The target is 3-hydroxyisobutyryl-CoA hydrolase from Acetobacteraceae, possibly a single domain of the enzyme.

Target sequence: MTEDSLSGTDTVKTYRAGRLGRIVLDRPKQLNALDLTMAEGLARVLYAWRDDPGVQTVLLESATPRAFCAGGDLKALYQIIANQGAAAAQEAFSRAYKVMRVIAAYPKTTVSFLDGIAMGGGIGLGGHTRYRVVTERSVVAMPETSIGLTPDAGGLGC

The starting design is an 88-residue minibinder: PLIIEISTEGGEFVVRINGEVQLVIELDEEENEEEARARVVAVIKGMIIFALQGEAFPLDPRDPDADEPLASAIKASFSIFKRLFSNN

The two are predicted to dock like this:
Amino acid sequence: MTEDSLSGTDTVKTYRAGRLGRIVLDRPKQLNALDLTMAEGLARVLYAWRDDPGVQTVLLESATPRAFCAGGDLKALYQIIANQGAAAAQEAFSRAYKVMRVIAAYPKTTVSFLDGIAMGGGIGLGGHTRYRVVTERSVVAMPETSIGLTPDAGGLGC
Amino acid sequence: PLIIEISTEGGEFVVRINGEVQLVIELDEEENEEEARARVVAVIKGMIIFALQGEAFPLDPRDPDADEPLASAIKASFSIFKRLFSNN
């Protein structure tokens, strides 16, 4: 298996083997929480492999069995707000969300290995691939507190 | 929208595709259950990877050990995934 530095970041490792491109999320201490650096690295790889006739399938996986991706990195988002303002944070969020849309509409076969935690934005990355592999360790959830989408009469989190 | 599930049921490993059982692999009852689970998951992941990359089956069928029960289960899982991904 050949390591490919196409992502430009140590938080997203890539490997090529035959017609397969492997994307390995590698921020294990943060349970692969998605930050801007990781999102930009993912985008670079996904666009490059979209146009590469040698790649027919993309596998998304994690460097740790504890988590696939625990969601968006809120600490990183708050630092962007504090240092650069709300508009920069909105742009960072938009770039992360765009990556999720790119994966969901990817024109080549996508597979996610959802071992461990997959929550929030992690479901956005791995929950919309063509094939999804789950194990007994898989924990898949959309935290209701992150969005507050049901502000009915009983409205918790609304 | 295909889900491949790897789970343990009654001392056996079961591979399901969209809820349908495709393969049953008996565990060695003398193994530590957590270690056996980790090994089986790693083996199945490896077979998925080999099937996705288009490689030939990794065990030589002329190898005397190729007919052992575990080797047969590995070969069967590879065949399942190769067929599954080829239909896409």

The target's site combines an exposed strand, Tyr131 to Thr135, with a hydrophobic patch that includes Leu20, Leu59, Val111 and Phe113. The binder's first strand pairs with the exposed strand, its first helix covers the patch, and the end of its second helix rests on the target's Tyr131.

The structures and effects described here are model predictions, with no binding measurements behind them. Each step alters the incumbent, the best design so far.

## Step 1: S7G and Q53S

With S7G in the binder's first strand and Q53S in its first helix, the predicted effect is positive. Gly7 largely gives up the serine's contact with the target's Glu136. Ser53 keeps the contact with the target's Ala17 and the backbone hydrogen bond to Arg19, but no longer reaches Leu20, which the binder's Ile49 now touches. Smaller side chains may let the surfaces settle together, though neither change is tested alone. Both enter the incumbent.

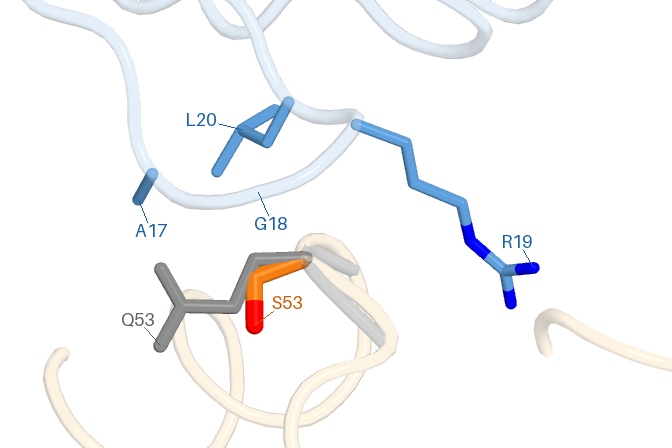
Q53S beside the target's Ala17, Gly18, Arg19 and Leu20, with the old side chain gray, the new one orange and target residues blue. These views use one predicted model apiece and draw its polar contacts as dashes; the description keeps to bonds found in a majority of the models.

## Step 2: I3L

I3L, in the first strand, leaves predicted binding about the same. Leucine lies against the target's Arg132 and Val134, which isoleucine only grazes, while the binder's Arg37 stops packing against the target's Glu136. The gain and loss may cancel, and the incumbent stands.

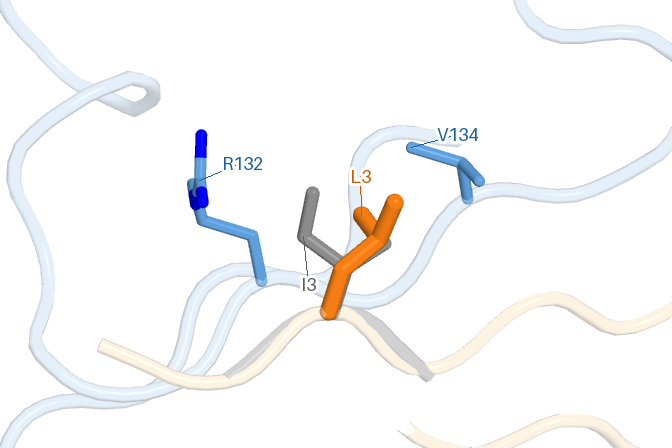
I3L with the target's Arg132 and Val134.

## Step 3: L52I

L52I, in the first helix, is predicted to bind more weakly. Leu52 nestles among the target's Leu20, Thr57 and Val111, whereas isoleucine keeps only Val111 and meets Tyr131. The binder shifts, and its Leu2 and Ile4 lose backbone hydrogen bonds to the target's Arg130 and Arg132. Branching nearer the backbone probably fits this spot poorly, so leucine stays.

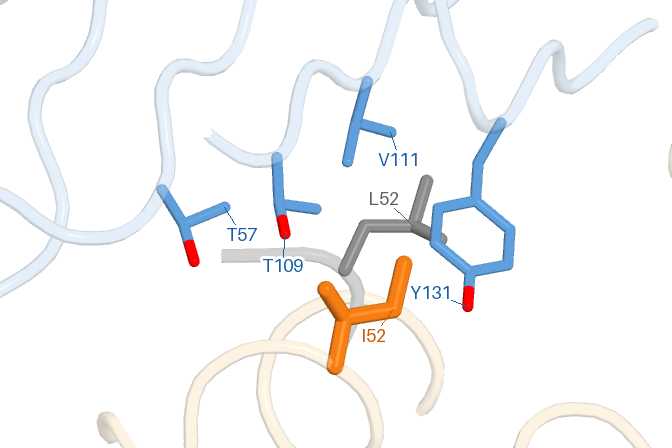
L52I near the target's Thr57, Val111 and Tyr131, with the old binder laid onto the new pose.

## Step 4: I6V and N88D

Combining I6V in the first strand with N88D at the C-terminus makes no clear difference to the prediction. Val6 loses isoleucine's contacts with the target's Phe113 and Val133 and its backbone bond to Glu136. Asp88, replacing a scarcely engaged asparagine, forms a salt bridge with the target's Arg130 and hydrogen bonds to Thr109 and Tyr131. A better-anchored tail may offset a looser strand. Neither change is kept.

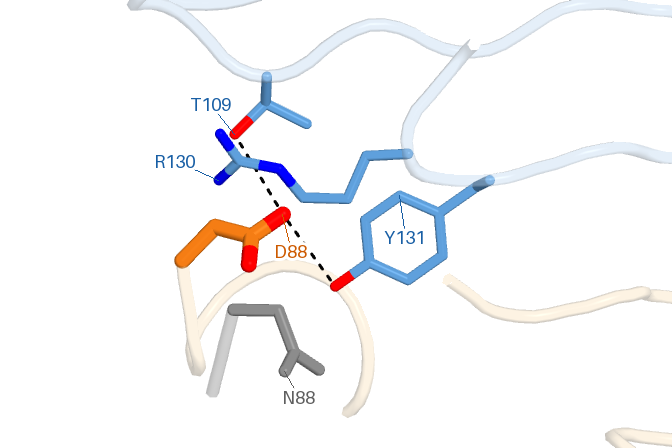
N88D with the target's Thr109, Arg130 and Tyr131.

## Step 5: I6Y and K45R

The design carrying I6Y and K45R comes out far behind in the prediction. Tyr6 trades the target's Phe113 for Thr135 and loses the backbone bond to Glu136. In the first helix, Arg45 still touches the target's Phe113 but lacks lysine's salt bridge to Glu61, despite having the same charge. The binder moves, perhaps to accommodate the larger side chains, and both changes are dropped.

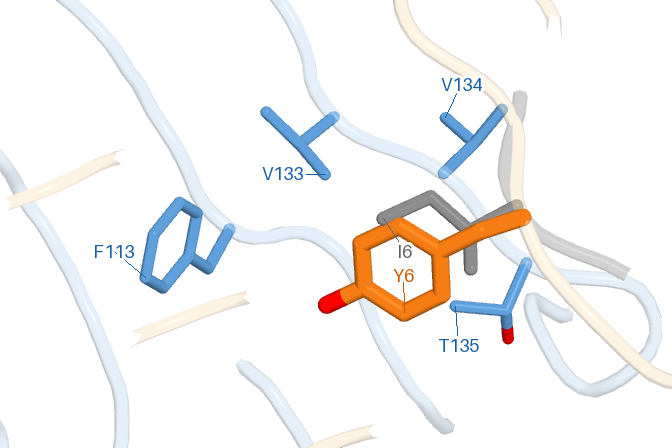
I6Y among the target's Phe113, Val133, Val134 and Thr135.

## Step 6: P1G and I3L

P1G together with I3L is predicted to bind more tightly. Pro1 hardly meets the target, whereas Gly1 makes a backbone hydrogen bond to its Arg132, and Leu3 again covers Arg132 and Val134. Since I3L alone was neutral, the gain probably depends on glycine, whose flexibility may help the N-terminus reach the target. Both changes are carried forward.

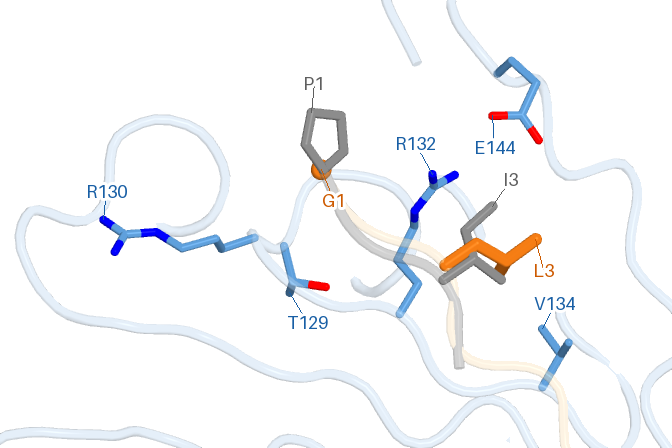
P1G and I3L near the target's Arg130, Arg132 and Val134.

## Step 7: A51E and L52W

For A51E with L52W, both in the first helix, the predicted effect is strongly negative. Ala51 only brushes the target's Arg19, while Leu52 sits against Leu20, Thr57 and Val111. The variant cannot be placed reliably, so its contacts are unknown. Tryptophan may be too large for the leucine's niche, but the glutamate could also contribute. The incumbent remains.

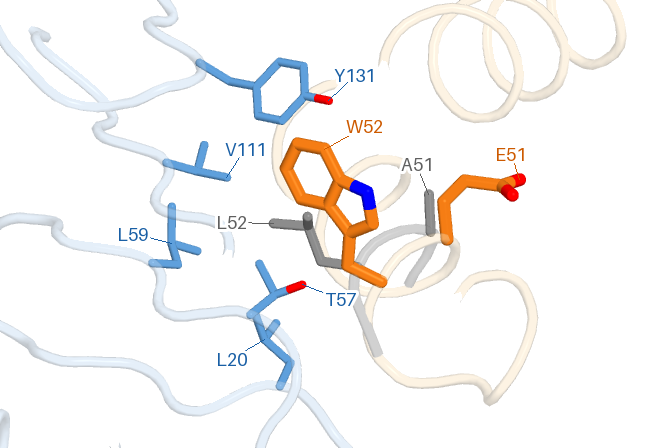
L52W and A51E with the target's Leu20, Thr57, Leu59, Val111 and Tyr131.

## Step 8: G54T and N88Q

G54T, in the loop after the first helix, and N88Q together are predicted to bind much worse. Gly54 lies lightly against the target's Arg19, and in this incumbent Asn88 hydrogen-bonds to Arg130 and Tyr131. Neither replacement holds a lasting contact, and the binder shifts, losing bonds at both ends of its first strand. The loop may need glycine's flexibility, or glutamine may be too long for the tail's bonds. The pair is discarded.

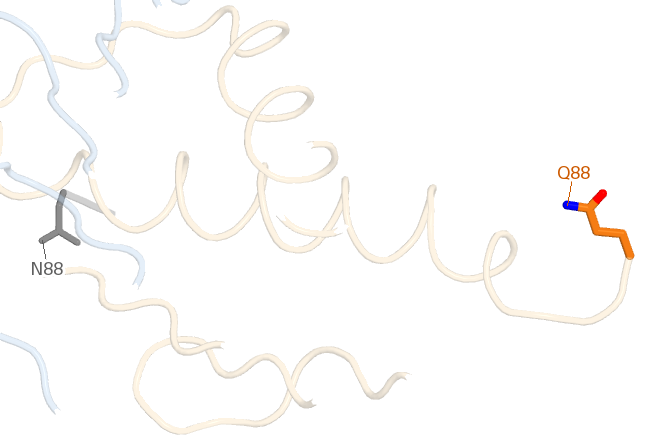
N88Q, with the old binder laid onto the new pose and no target residue close enough to draw.

## Step 9: K45F and A51M

Changing the first helix by K45F and A51M puts the design far behind in the prediction. Phenylalanine cannot reproduce Lys45's salt bridge with the target's Glu61, and methionine adds bulk where Ala51 skims Arg19. No dependable pose emerges, so the lost charge is only a plausible cause. Neither change is adopted.

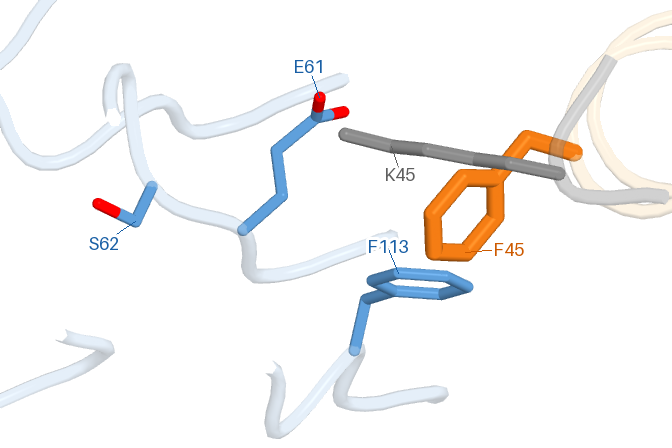
K45F by the target's Glu61, Ser62 and Phe113, with the variant laid onto the earlier design's pose.

## Step 10: L84E and N88Q

L84E, in the second helix, paired with N88Q is predicted to bind worse. Leu84 and Asn88 both lean on the target's Tyr131, and neither new residue stays in contact. The binder shifts and loses the same strand bonds as in step 8. That points toward the shared N88Q, although a charged glutamate is also a poor substitute for leucine against an aromatic ring. The incumbent holds.

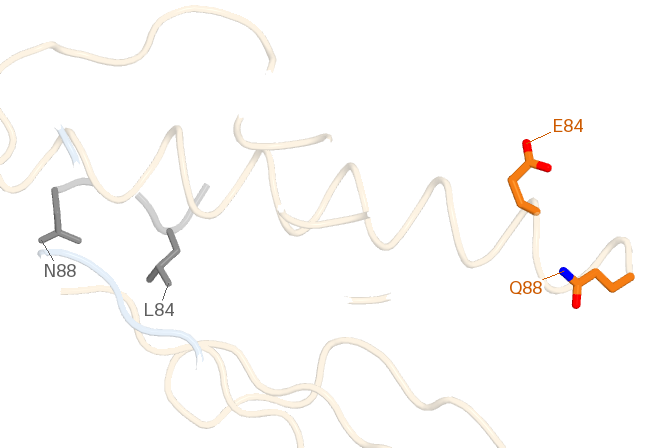
L84E and N88Q, with the old binder laid onto the new pose and no target residue within drawing range.

## Step 11: L70R

The predicted effect of L70R, in the second helix, is negative. Neither leucine nor arginine makes sustained contact with the target, although the binder's Leu52 loses a backbone bond to the target's Thr57. The contacts do little to explain the result; Leu70 may support the binder's own fold, and it is retained.

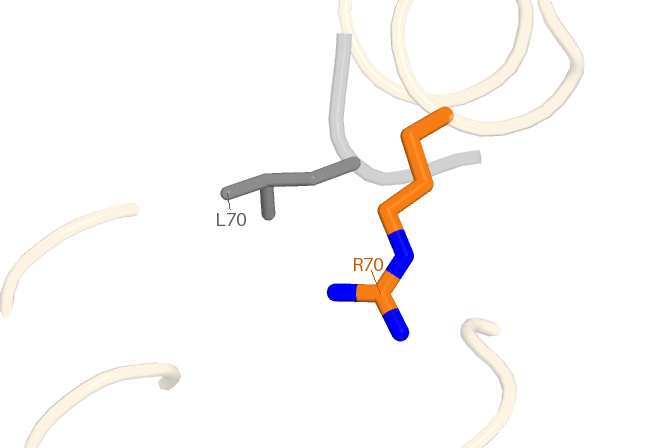
L70R, with no target residue near enough to show.

## Step 12: E5D

E5D, in the first strand, is predicted to bind more weakly. Both acids touch the target's Val134, while farther off the binder's Leu52 loses a backbone bond to the target's Arg19. The local contacts offer no clear cause, though aspartate generally suits strands less well than glutamate. Glu5 stays.

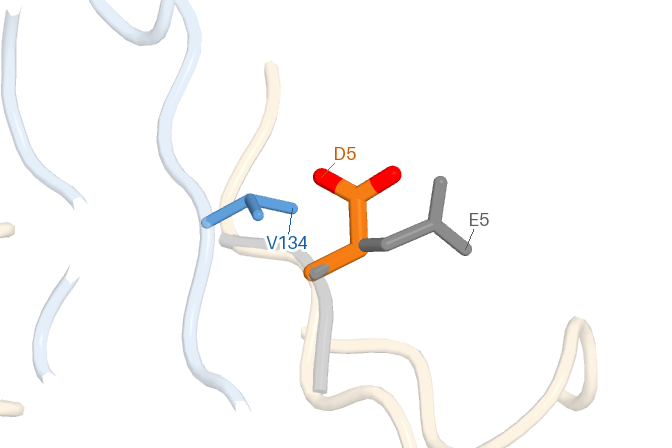
E5D next to the target's Val134.

## Step 13: I6W and K45L

With I6W and K45L, the design is predicted to bind far worse. Ile6 packs against the target's Val133 within the paired strands, and Lys45 pairs with Glu61. The variant has no trustworthy pose. As in step 5, a large ring at position 6 coincides with removal of the lysine, so crowding and the lost salt bridge cannot be told apart. Both changes are set aside.

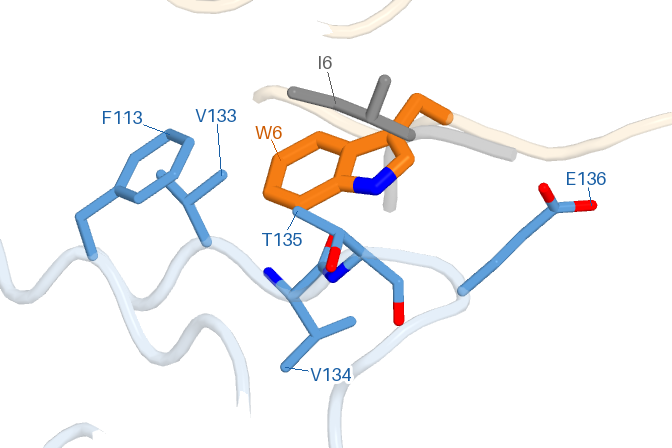
I6W near the target's Phe113 and Val133 to Glu136, with the variant laid onto the earlier design's pose.

## Step 14: L52V and E55A

L52V with E55A has a large negative predicted effect. Valine is shorter than the leucine that reaches the target's Leu20, Thr57 and Val111, and alanine cannot make the hydrogen bond from the loop residue Glu55 to the backbone of the target's Gly18. Either loss could matter, but the placement is too uncertain to say. The incumbent is unchanged.

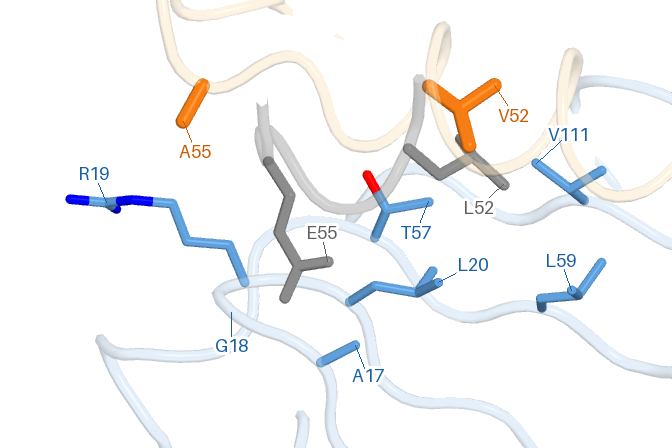
L52V and E55A with the target's Gly18, Leu20, Thr57 and Val111.

## Step 15: L3K

L3K comes out behind in the prediction. Lysine touches the target's Arg132 and Val134 just as leucine does, but the binder's Leu52 and Leu84 lose backbone bonds to the target. A positive charge beside Arg132 is probably less welcome than either leucine or isoleucine. Leu3 is kept.

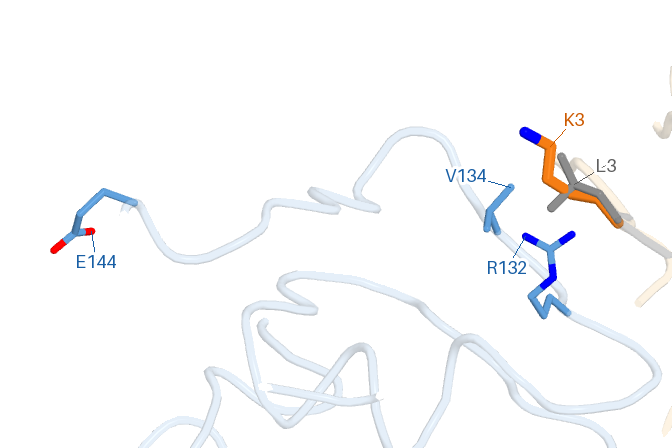
L3K with the target's Arg132, Val134 and Glu144.

## Step 16: L84K and N88Q

The L84K and N88Q variant is predicted to bind more weakly. Both positions again let go of the target's Tyr131. New salt bridges, from the binder's Glu34 to the target's Arg137 and from its Arg37 to the target's Asp115, apparently do not compensate. Both charges at position 84 have fared poorly, but always alongside N88Q, so the cause stays open. Neither change is retained.

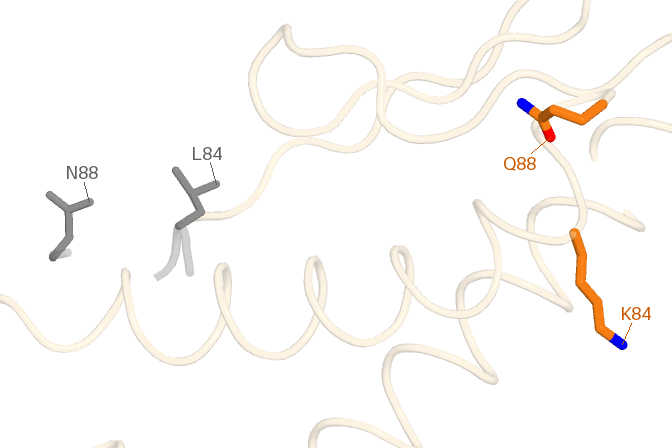
L84K and N88Q, with the old binder laid onto the new pose and no target residue close enough to appear.

## Step 17: V41I

V41I, in the first helix, is predicted to bind better. Valine touches the target's Phe113, whereas isoleucine lies along Thr135, Glu136 and Arg137. The extra carbon probably improves packing at this end of the site, outweighing backbone bonds lost by the binder's Leu52 and Asn88. The change joins the incumbent.

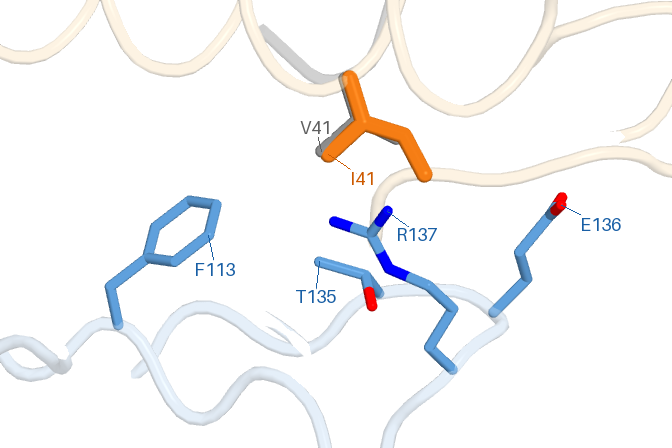
V41I with the target's Phe113, Thr135, Glu136 and Arg137.

## What the target favors

The best design carries P1G, I3L, S7G, V41I and Q53S. It comes out far ahead of the start in the prediction, with a confidently modelled interface.

Final sequence: GLLIEIGTEGGEFVVRINGEVQLVIELDEEENEEEARARVIAVIKGMIIFALSGEAFPLDPRDPDADEPLASAIKASFSIFKRLFSNN

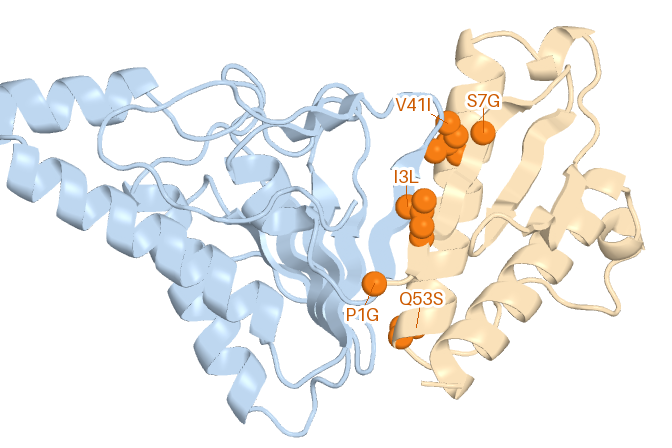
The final complex, with the target pale blue, the binder pale orange and side chains that differ from the start as orange spheres.

The predictions favor a binder strand whose Leu2, Ile4 and Ile6 pair by backbone hydrogen bonds with the target's Arg130 to Glu136. They prefer glycine at the N-terminus, an uncharged aliphatic residue at position 3 and glutamate over aspartate at 5. Small residues at 7 and 53 help as a pair.

On the first helix, they favor isoleucine at 41 and leucine at 52, with Ile48 and Ile49 covering the hydrophobic patch. The binder's Lys45 and Arg37 form salt bridges with the target's Glu61 and Glu136, while Leu84, Phe85 and Asn88 gather around the target's Tyr131.

The predictions argue against isoleucine at 52, lysine at 3 and arginine at 70. Large rings at 6, tryptophan or valine at 52, replacements for Lys45, charges at 84 and glutamine at 88 also look unfavorable, though each is seen only alongside another change.